Nanobody substitutions against a PaaI family thioesterase

The surface covered by this nanobody combined a helical stretch of the target, a neighbouring strand and several loops, with exposed hydrophobic side chains beside accessible backbone. The target was a PaaI family thioesterase from a Rhodocyclaceae bacterium. All structures, and all verdicts on whether binding rose, fell or held, came from computation rather than measurement.

Target sequence: MHLIRASMPVIEHGRTEIHVPHWDGVEQQHGFVHGGVVGMIADSAAGYAAMTVVPATASVLTVEYKMNLVAPADGEKLIARGSVLRPGRTLIVTRAEVFAVTDTRETLCALMQQTIMVMHGKAEK

Starting nanobody: QVQLVESGGGLVQAGGSLRLSCAASGSIPRIKAIGWYRQAPGKQRELVAAIKVGSRLEYADSVKGRFTISRDNAKNTVYLQMNSLKPGDTAVYYCNLAIFIESGRYDYWGQGTQVTVSS

Computed backbone of the complex, before any changes:
């Protein structure tokens, strides 16, 4: 979303990266990035990774996920790395890892596994 | 803002060939797929061919072995080479660009070019 200034500089078959700079609009009261933003970019990175492996007419919808917040989101930016663990016609299993970045150091702050439903689509009418 | 302009359609006899071109202008954001759909009268629009992320190709079963999709990144142009055309290939052919957005995907469409295959 433009509201959080996110970018997606890596788009590969089964793998994506979303980058979000640390700025006032994404902070929570203690100066860390809000857990809702961490969750959103993890979900989006995994969902987009799944979208890279489905048919051209299909889209995807998150069915369920589990997220572990394992360190504070404390850095100059966040990177969410989404990857497809198991492709499938109906269900895709993905992982997202969120890193807090300072200079060149990356610290894992969240881990997510998702089940994603393939929405077999129509030519857009 | 992206604009798609198709060209290369027309009337051709069965067994003939045509090459469709789709020129894309503007800033092209995060591409999910670019390709071609077609719609015959009274039928739903259907995928013909697409280039997906990682340069992976997808073809409709009905055109495999006869149609070839390609692109020229320097010209921002996507081509559909249509060989061994059949009357059943008669349709309006639309260029499509699907991109990633926050709410999932967004599709840009060209205005379409008519392909008519006579027996």
């Amino acid at each position: 979303m433009h509201l959080i200034r996110a970018s997606m500089p890596v788009i590969e078959h089964g793998r994506t990266e979303i980058h979000v700079p640390h700025w006032d609009g994404v902070e929570q009261q203690h100066g860390f990035v809000h857990g809702g933003v961490v969750g959103m970019i993890a979900d989006s990175a995994a969902g987009y990774a799944a979208m890279t492996v489905v048919p051209a007419t299909a889209s995807v919808l998150t069915v369920e996920y589990k997220m572990n917040l394992v360190a504070p989101a404390d850095g100059e930016k966040l990177i969410a790395r989404g990857s497809v663990l198991r492709p499938g016609r109906t269900l895709i299993v993905t992982r997202a890892e969120v890193f807090a970045v300072t200079d060149t150091r990356e610290t894992l702050c969240a881990l997510m596994q998702q089940t994603i439903m393939v929405m077999h689509g129509k030519a857009e009418k | 803002q992206v604009q798609l302009v198709e060209s290369g359609g027309g009337l051709v006899q069965a067994g003939g060939s045509l090459r469709l071109s789709c020129a894309a202008s503007g800033s092209i954001p995060r591409i999910k797929a670019i390709g071609w759909y077609r719609q015959a009268p009274g039928k739903q629009r259907e995928l013909v061919a697409a280039i997906k992320v990682g340069s992976r190709l997808e073809y409709a079963d009905s055109v495999k072995g006869r149609f070839t999709i390609s692109r020229d990144n320097a010209k921002n142009t996507v081509y559909l080479q249509m060989n061994s055309l059949k009357p059943g290939d008669t349709a309006v052919y639309y260029c499509n660009l699907a991109i990633f957005i926050e709410s999932g995907r967004y599709d840009y469409w060209g205005q379409g070019t008519q392909v008519t295959v006579s027996s």

Numbering is sequential along each chain and follows no antibody scheme. At the outset, the binder's CDR1 and CDR3 loops lay against target Met8, Ile11 and Met51, with CDR3 also reaching Tyr48. CDR2 covered target Ile11 to His13 and the loop around Ala56. Each variant was made from the incumbent, the best design so far, and every substitution was in the binder.

The first variant had valine in place of Lys32, phenylalanine in place of Val53, histidine in place of Gly104 and lysine in place of Asp107. It was a far poorer predicted binder, with no reliable pose. Binder Val53 had rested on target Ile11, Glu12 and Thr52, where a ring may have been too bulky, though any of the substitutions could have been responsible.

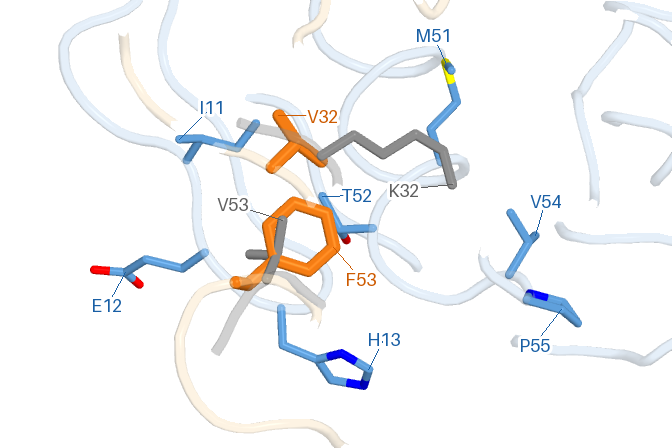
Phe53 and Val32 near target Ile11, Met51 and Thr52, with old side chains gray, new ones orange and target residues blue. The close-ups each come from a single predicted structure, whose polar contacts are dashed; the description keeps to bonds found in a majority of the models.

Next came isoleucine in place of Val53, lysine in place of Arg56, valine in place of Phe100 and tyrosine in place of Asp107. Predicted affinity was much lower, and the complex could not be modelled confidently. Phe100 in CDR3 had spanned target Met8, Ile11, Tyr48 and Met51, a greasy patch that valine was perhaps too short to fill.

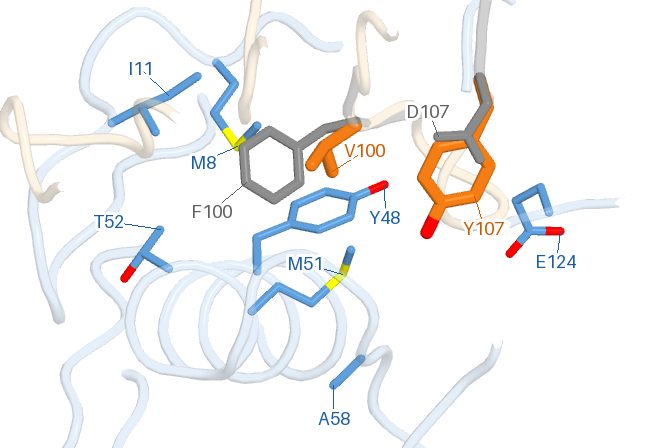
Val100 and Tyr107, overlaid on the incumbent's pose, with target Met8, Tyr48, Met51 and Glu124.

Isoleucine in place of both Val53 and Glu58, arginine in place of Phe100 and valine in place of Ile101 gave a variant far inferior by the score. No dependable pose emerged. Possible causes included putting a charge on the hydrophobic patch and removing Glu58's hydrogen bond to the backbone of target Ala56.

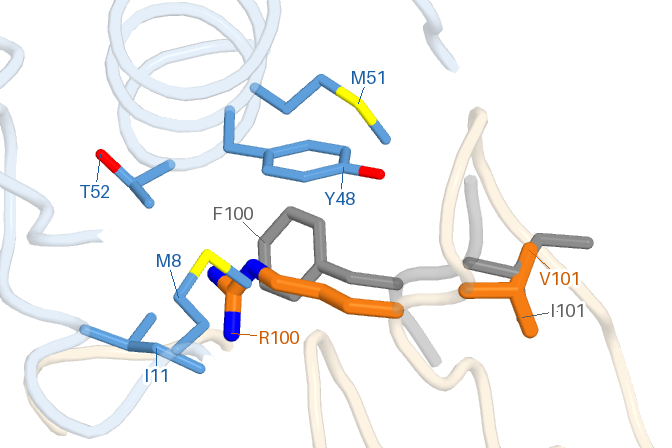
Arg100 and Val101, overlaid on the incumbent's pose, with target Met8, Ile11, Tyr48 and Met51.

Threonine in place of Ile101, alone, gave a better predicted binder, which became the incumbent. Both residues bonded to target Tyr48 through their own backbone, so the contacts did not explain the gain.

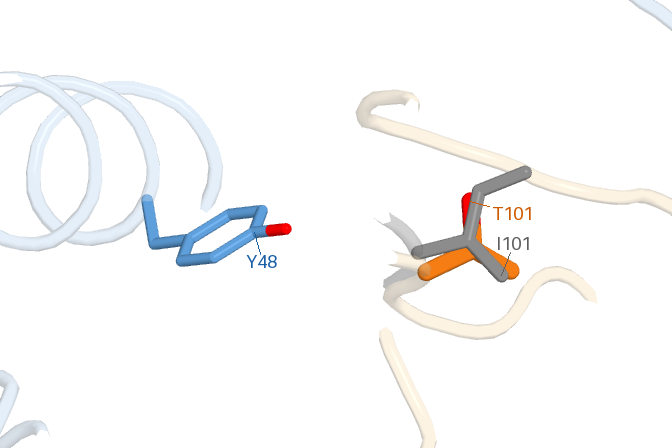
Thr101 in place of isoleucine, beside target Tyr48.

With phenylalanine in place of Lys52, predicted affinity fell steeply. This CDR2 lysine had lain against target Ala56, and the variant had no credible pose. A rigid ring that cannot donate hydrogen bonds probably suited this loop less well than a flexible amine.

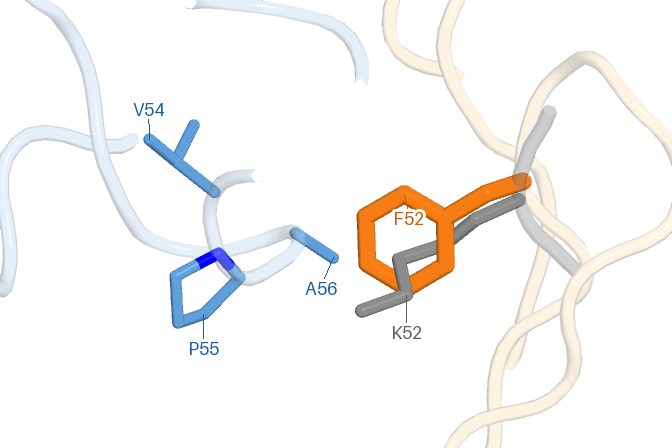
Phe52 in place of lysine, near target Val54, Pro55 and Ala56.

Leucine in place of Phe100 was far superior by the score and was carried forward. It kept contact with target Ile11, Tyr48 and Met51 while giving up Met8 and Thr52, and binder Glu102 gained a backbone hydrogen bond to Tyr48. The smaller hydrophobe may have let CDR3 settle more comfortably, suggesting that fit mattered more than reach.

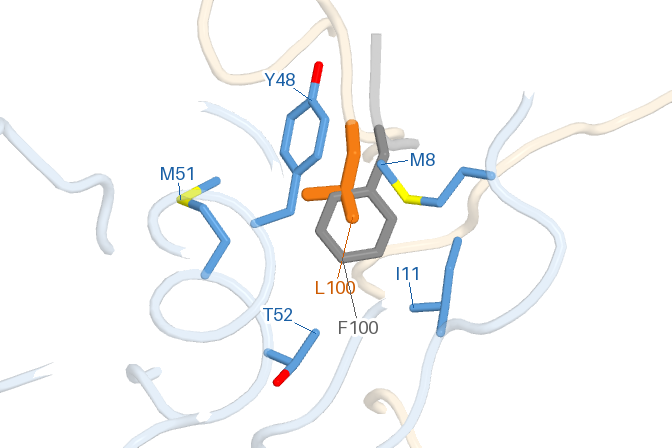
Leu100 in place of phenylalanine, among target Met8, Ile11, Tyr48, Met51 and Thr52.

The following variant combined serine in place of Arg30, aspartate in place of Lys32, glycine in place of Ala50 and proline in place of Glu102. Its predicted affinity was higher, and it became the incumbent with all four. Pro102 gave up glutamate's hydrogen bonds to the backbone of target Met1 and His2, but nestled against Met1, Ala6, Ser7 and Met8 and kept the bond to Tyr48. Ser30 retained target Ile11, while Asp32 and Gly50 made little or no contact.

The pose also shifted. Binder Lys52 gained hydrogen bonds to the backbone of target Met51 and Val54, and binder Arg56 met target Val53. Meanwhile Leu100 left target Met51, Thr101 lost its bond to Tyr48, and Arg105 lost its bond to Ala58. Proline may have stiffened CDR3 helpfully, but no substitution could be credited individually.

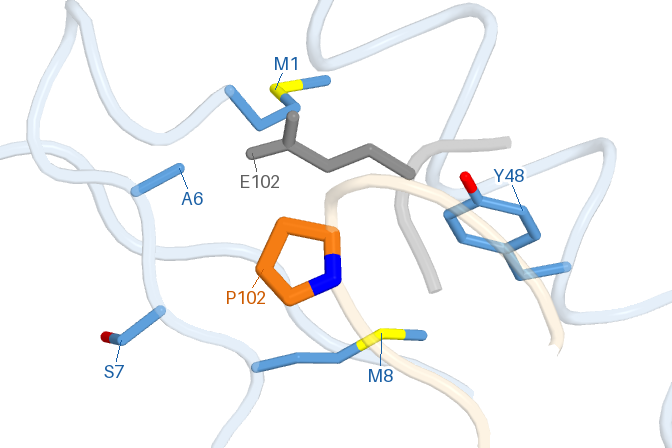
Pro102 in place of glutamate, with the old binder overlaid on the new pose, beside target Met1, Ala6, Ser7, Met8 and Tyr48.

Histidine in place of Arg105 made a much poorer predicted binder, lacking a trustworthy pose. This CDR3 arginine had leaned on target Met51 and hydrogen-bonded to the Ala56 backbone. Histidine was probably too short to do both.

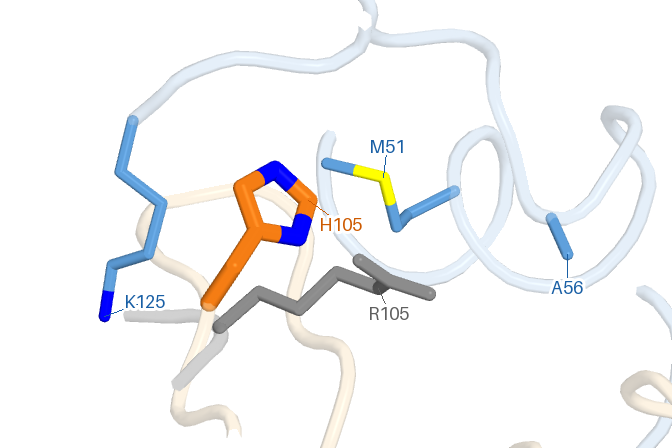
His105, overlaid on the incumbent's pose, with target Met51, Ala56 and Lys125.

Glycine in place of Asp32, lysine in place of Val53, aspartate in place of Leu100 and arginine in place of Pro102 lowered predicted affinity sharply. The model found no convincing placement. Three nonpolar contact residues had become charged, and the cost of shielding those charges from water was a plausible cause.

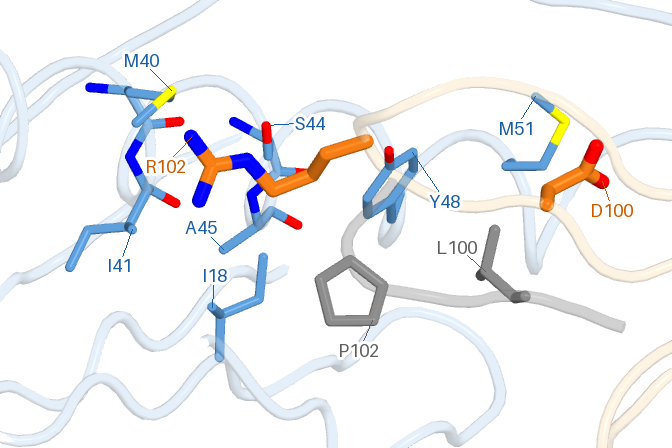
Arg102 and Asp100, overlaid on the incumbent's pose, with target Met40, Ser44, Tyr48 and Met51.

Another variant carried alanine in place of Val53, arginine in place of Pro102, serine in place of Gly104 and histidine in place of Asp107. It was far inferior by the score. In a shifted pose, Arg102 formed a salt bridge with target Asp43 and hydrogen bonds to Thr62 and Gln114, and His107 met Glu124. However, proline's packing and the bonds from binder positions 102 and 104 to target Tyr48 were gone, and Ala53 only grazed the strand. The new polar contacts apparently did not repay those losses.

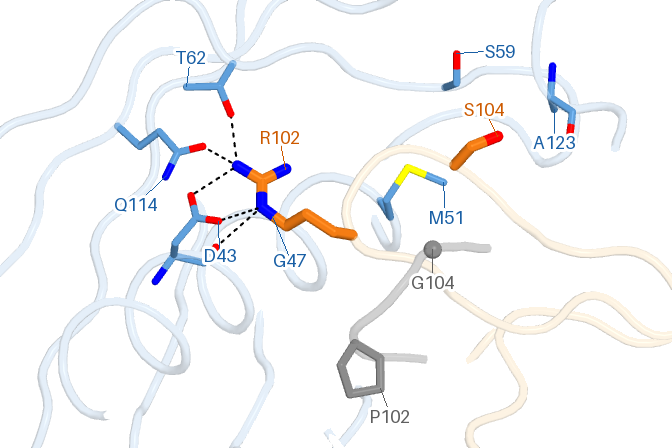
Arg102 and Ser104, with the old binder overlaid on the new pose, near target Asp43, Met51, Thr62 and Gln114.

Lysine in place of Ala33 gave lower predicted affinity. Where this CDR1 alanine had only brushed target Ala56, lysine hydrogen-bonded to its backbone. Binder Arg105 lost its own bond there, and binder Arg56 left target Val53. Although Leu100 and Thr101 regained earlier contacts, the lysine may have disturbed more than it added.

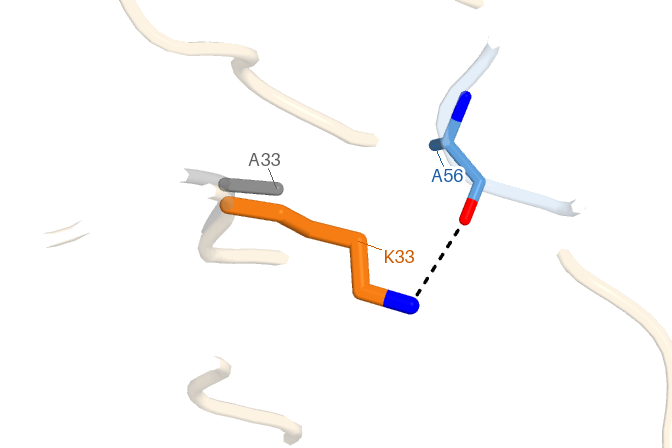
Lys33 in place of alanine, beside target Ala56.

Tyrosine in place of Asp32, phenylalanine in place of Ala33, tryptophan in place of Tyr106 and leucine in place of Asp107 produced a far poorer predicted binder. The new CDR1 rings reached target Met51 and Ala56. Yet Trp106 lost tyrosine's contact with target Lys125, and binder Arg56 lost both target Val53 and its bond to the Thr52 backbone. The added bulk may have displaced CDR2.

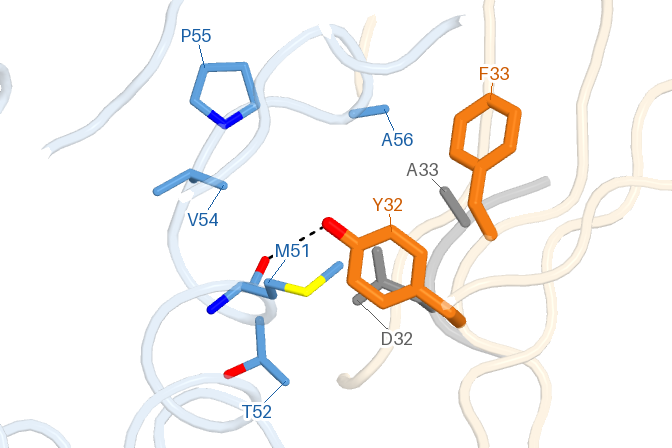
Tyr32 and Phe33 near target Met51, Thr52, Pro55 and Ala56.

With leucine in place of Ser30, arginine in place of Gly54, lysine in place of Ser103 and leucine in place of Asp107, predicted affinity was much lower. Ser30 had touched target Ile11, and the others had been peripheral. Without a reliable pose, the cause remained unclear.

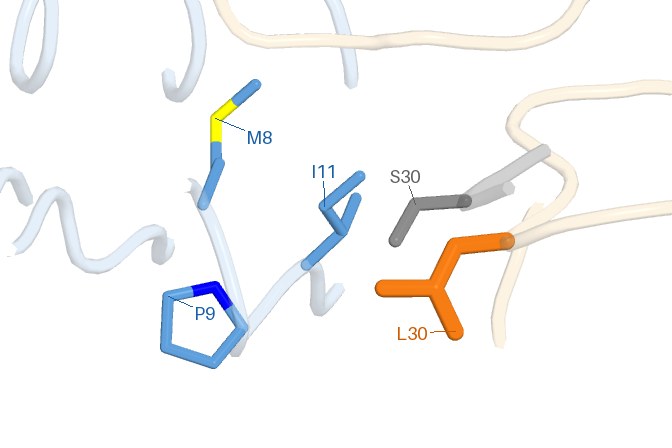
Leu30 in place of serine, near target Met8, Pro9 and Ile11.

Tyrosine in place of Arg105 was far inferior by the score, and its pose was uncertain. Like histidine, it presumably could not reproduce arginine's flexible reach past target Met51 to the loop backbone.

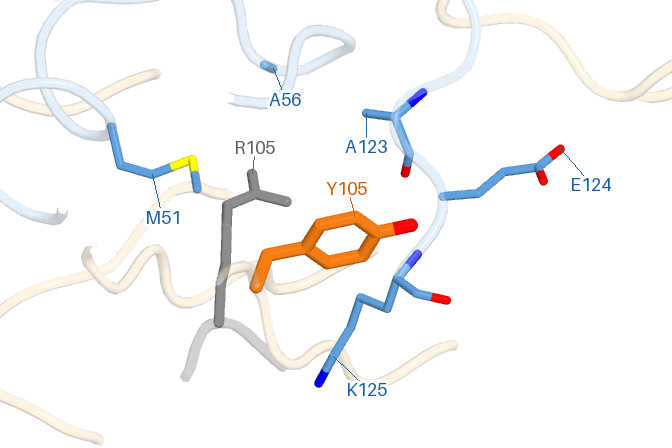
Tyr105, overlaid on the incumbent's pose, with target Met51, Ala56 and Lys125.

Tyrosine in place of Asp32, isoleucine in place of Val53, glycine in place of Arg56 and phenylalanine in place of Pro102 made a much poorer predicted binder. Gly56 forfeited arginine's hydrogen bonds to target His13 and Thr52, and Ile53 held only Ile11. As the pose shifted, Phe102 exchanged target Ala6, Ser7 and Met8 for Met40 and Ser44. Tyr32 gained target Met51, but this seemingly could not offset the thinner CDR2 interface.

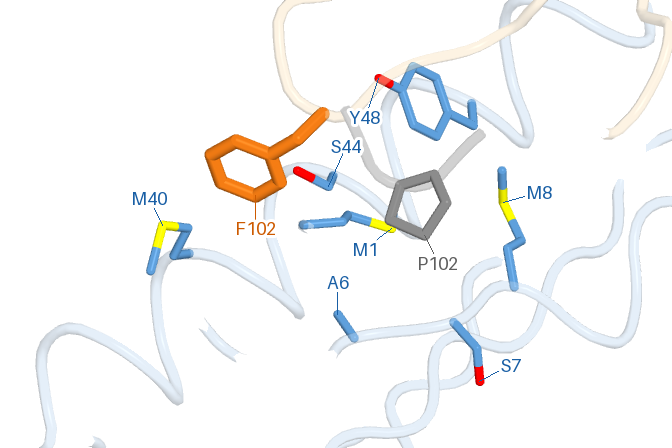
Phe102 in place of proline, with target Met1, Met8, Met40, Ser44 and Tyr48.

Tyrosine in place of Asp107, alone, left predicted affinity about unchanged, so the incumbent stayed. Aspartate had scarcely met target Lys125, whereas tyrosine lay against Glu124 and Lys125 and bonded to the Glu124 backbone. Binder Arg105 switched its backbone partner from target Ala56 to Ala58. Extra contacts with the target's presumably mobile tail seemed to be worth little.

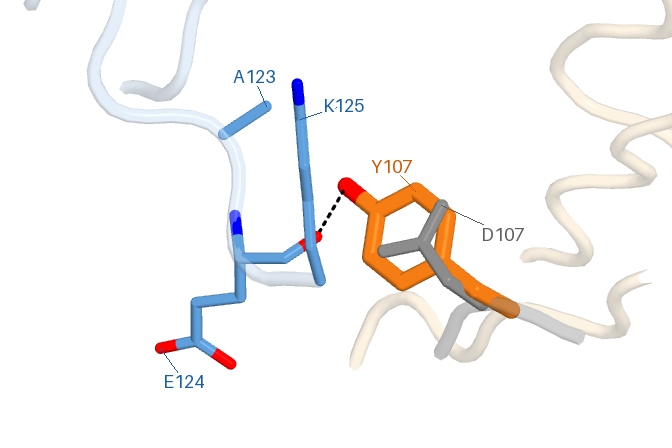
Tyr107 in place of aspartate, beside target Ala123, Glu124 and Lys125.

Tyrosine in place of Ala33, threonine in place of Leu100, phenylalanine in place of Pro102 and tryptophan in place of Ser103 sent predicted affinity far lower. No pose was well supported. The new rings could have crowded the interface, while threonine offered less nonpolar surface to target Ile11 and Tyr48.

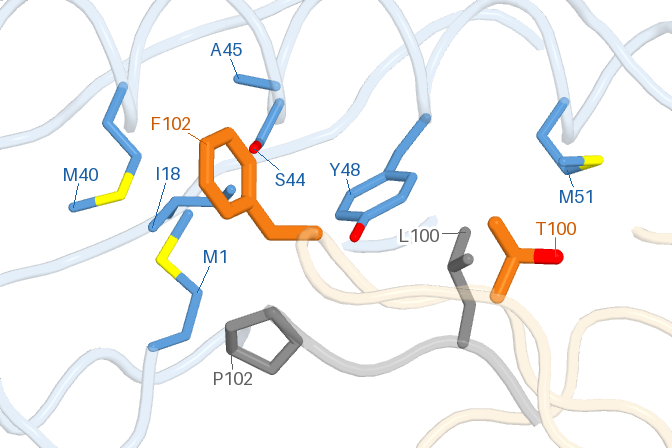
Phe102 and Thr100, overlaid on the incumbent's pose, with target Met1, Met40, Tyr48 and Met51.

Glycine in place of both Ser30 and Pro102, valine in place of Thr101 and isoleucine in place of Tyr106 gave a variant far inferior by the score. It could not be placed with confidence. Glycine may have loosened CDR3 as well as removing proline's packing against the target's N-terminal residues.

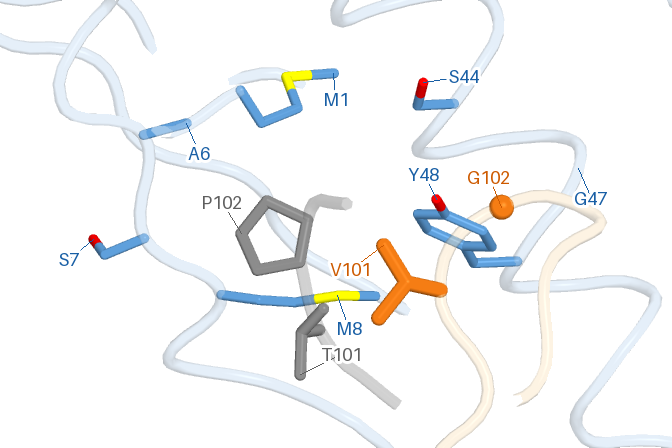
Gly102 and Val101, overlaid on the incumbent's pose, with target Met1, Ala6, Met8 and Tyr48.

The best design overall therefore carried Ser30, Asp32, Gly50, Leu100, Thr101 and Pro102. It was a far better predicted binder than the starting nanobody, with a confidently modelled interface.

Final nanobody: QVQLVESGGGLVQAGGSLRLSCAASGSIPSIDAIGWYRQAPGKQRELVAGIKVGSRLEYADSVKGRFTISRDNAKNTVYLQMNSLKPGDTAVYYCNLAILTPSGRYDYWGQGTQVTVSS

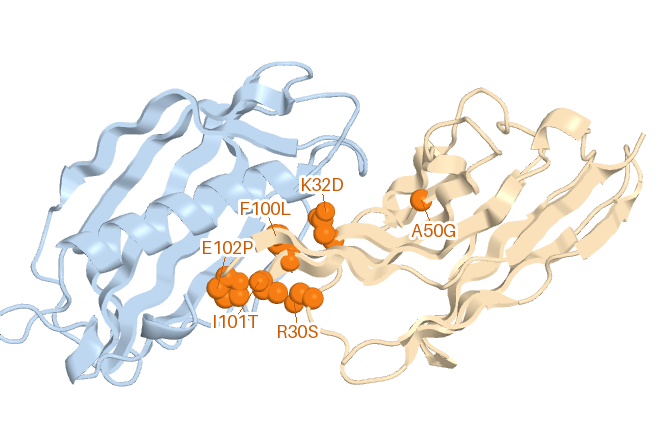
The whole final complex, with the target pale blue, the binder pale orange and side chains that differ from the start as orange spheres.

Taken together, the predictions favored a compact nonpolar centre. Leucine at binder position 100 suited target Met8, Ile11 and Tyr48, and threonine was preferred to isoleucine at 101. Binder Val53 on the strand and Pro102 against the N-terminal residues completed the packing, with backbone bonds from Pro102 and Gly104 to target Tyr48, although these residues were only varied in combinations.

Around that centre, the predictions favored long, flexible hydrogen-bond donors, namely binder Lys52, Arg56 and Arg105, directed at the target backbone from Met51 to Ala56. They disfavored rings at binder positions 52 and 105, lysine at 33 and, less certainly, charges at 53, 100 and 102. Added contacts at the rim brought no predicted benefit.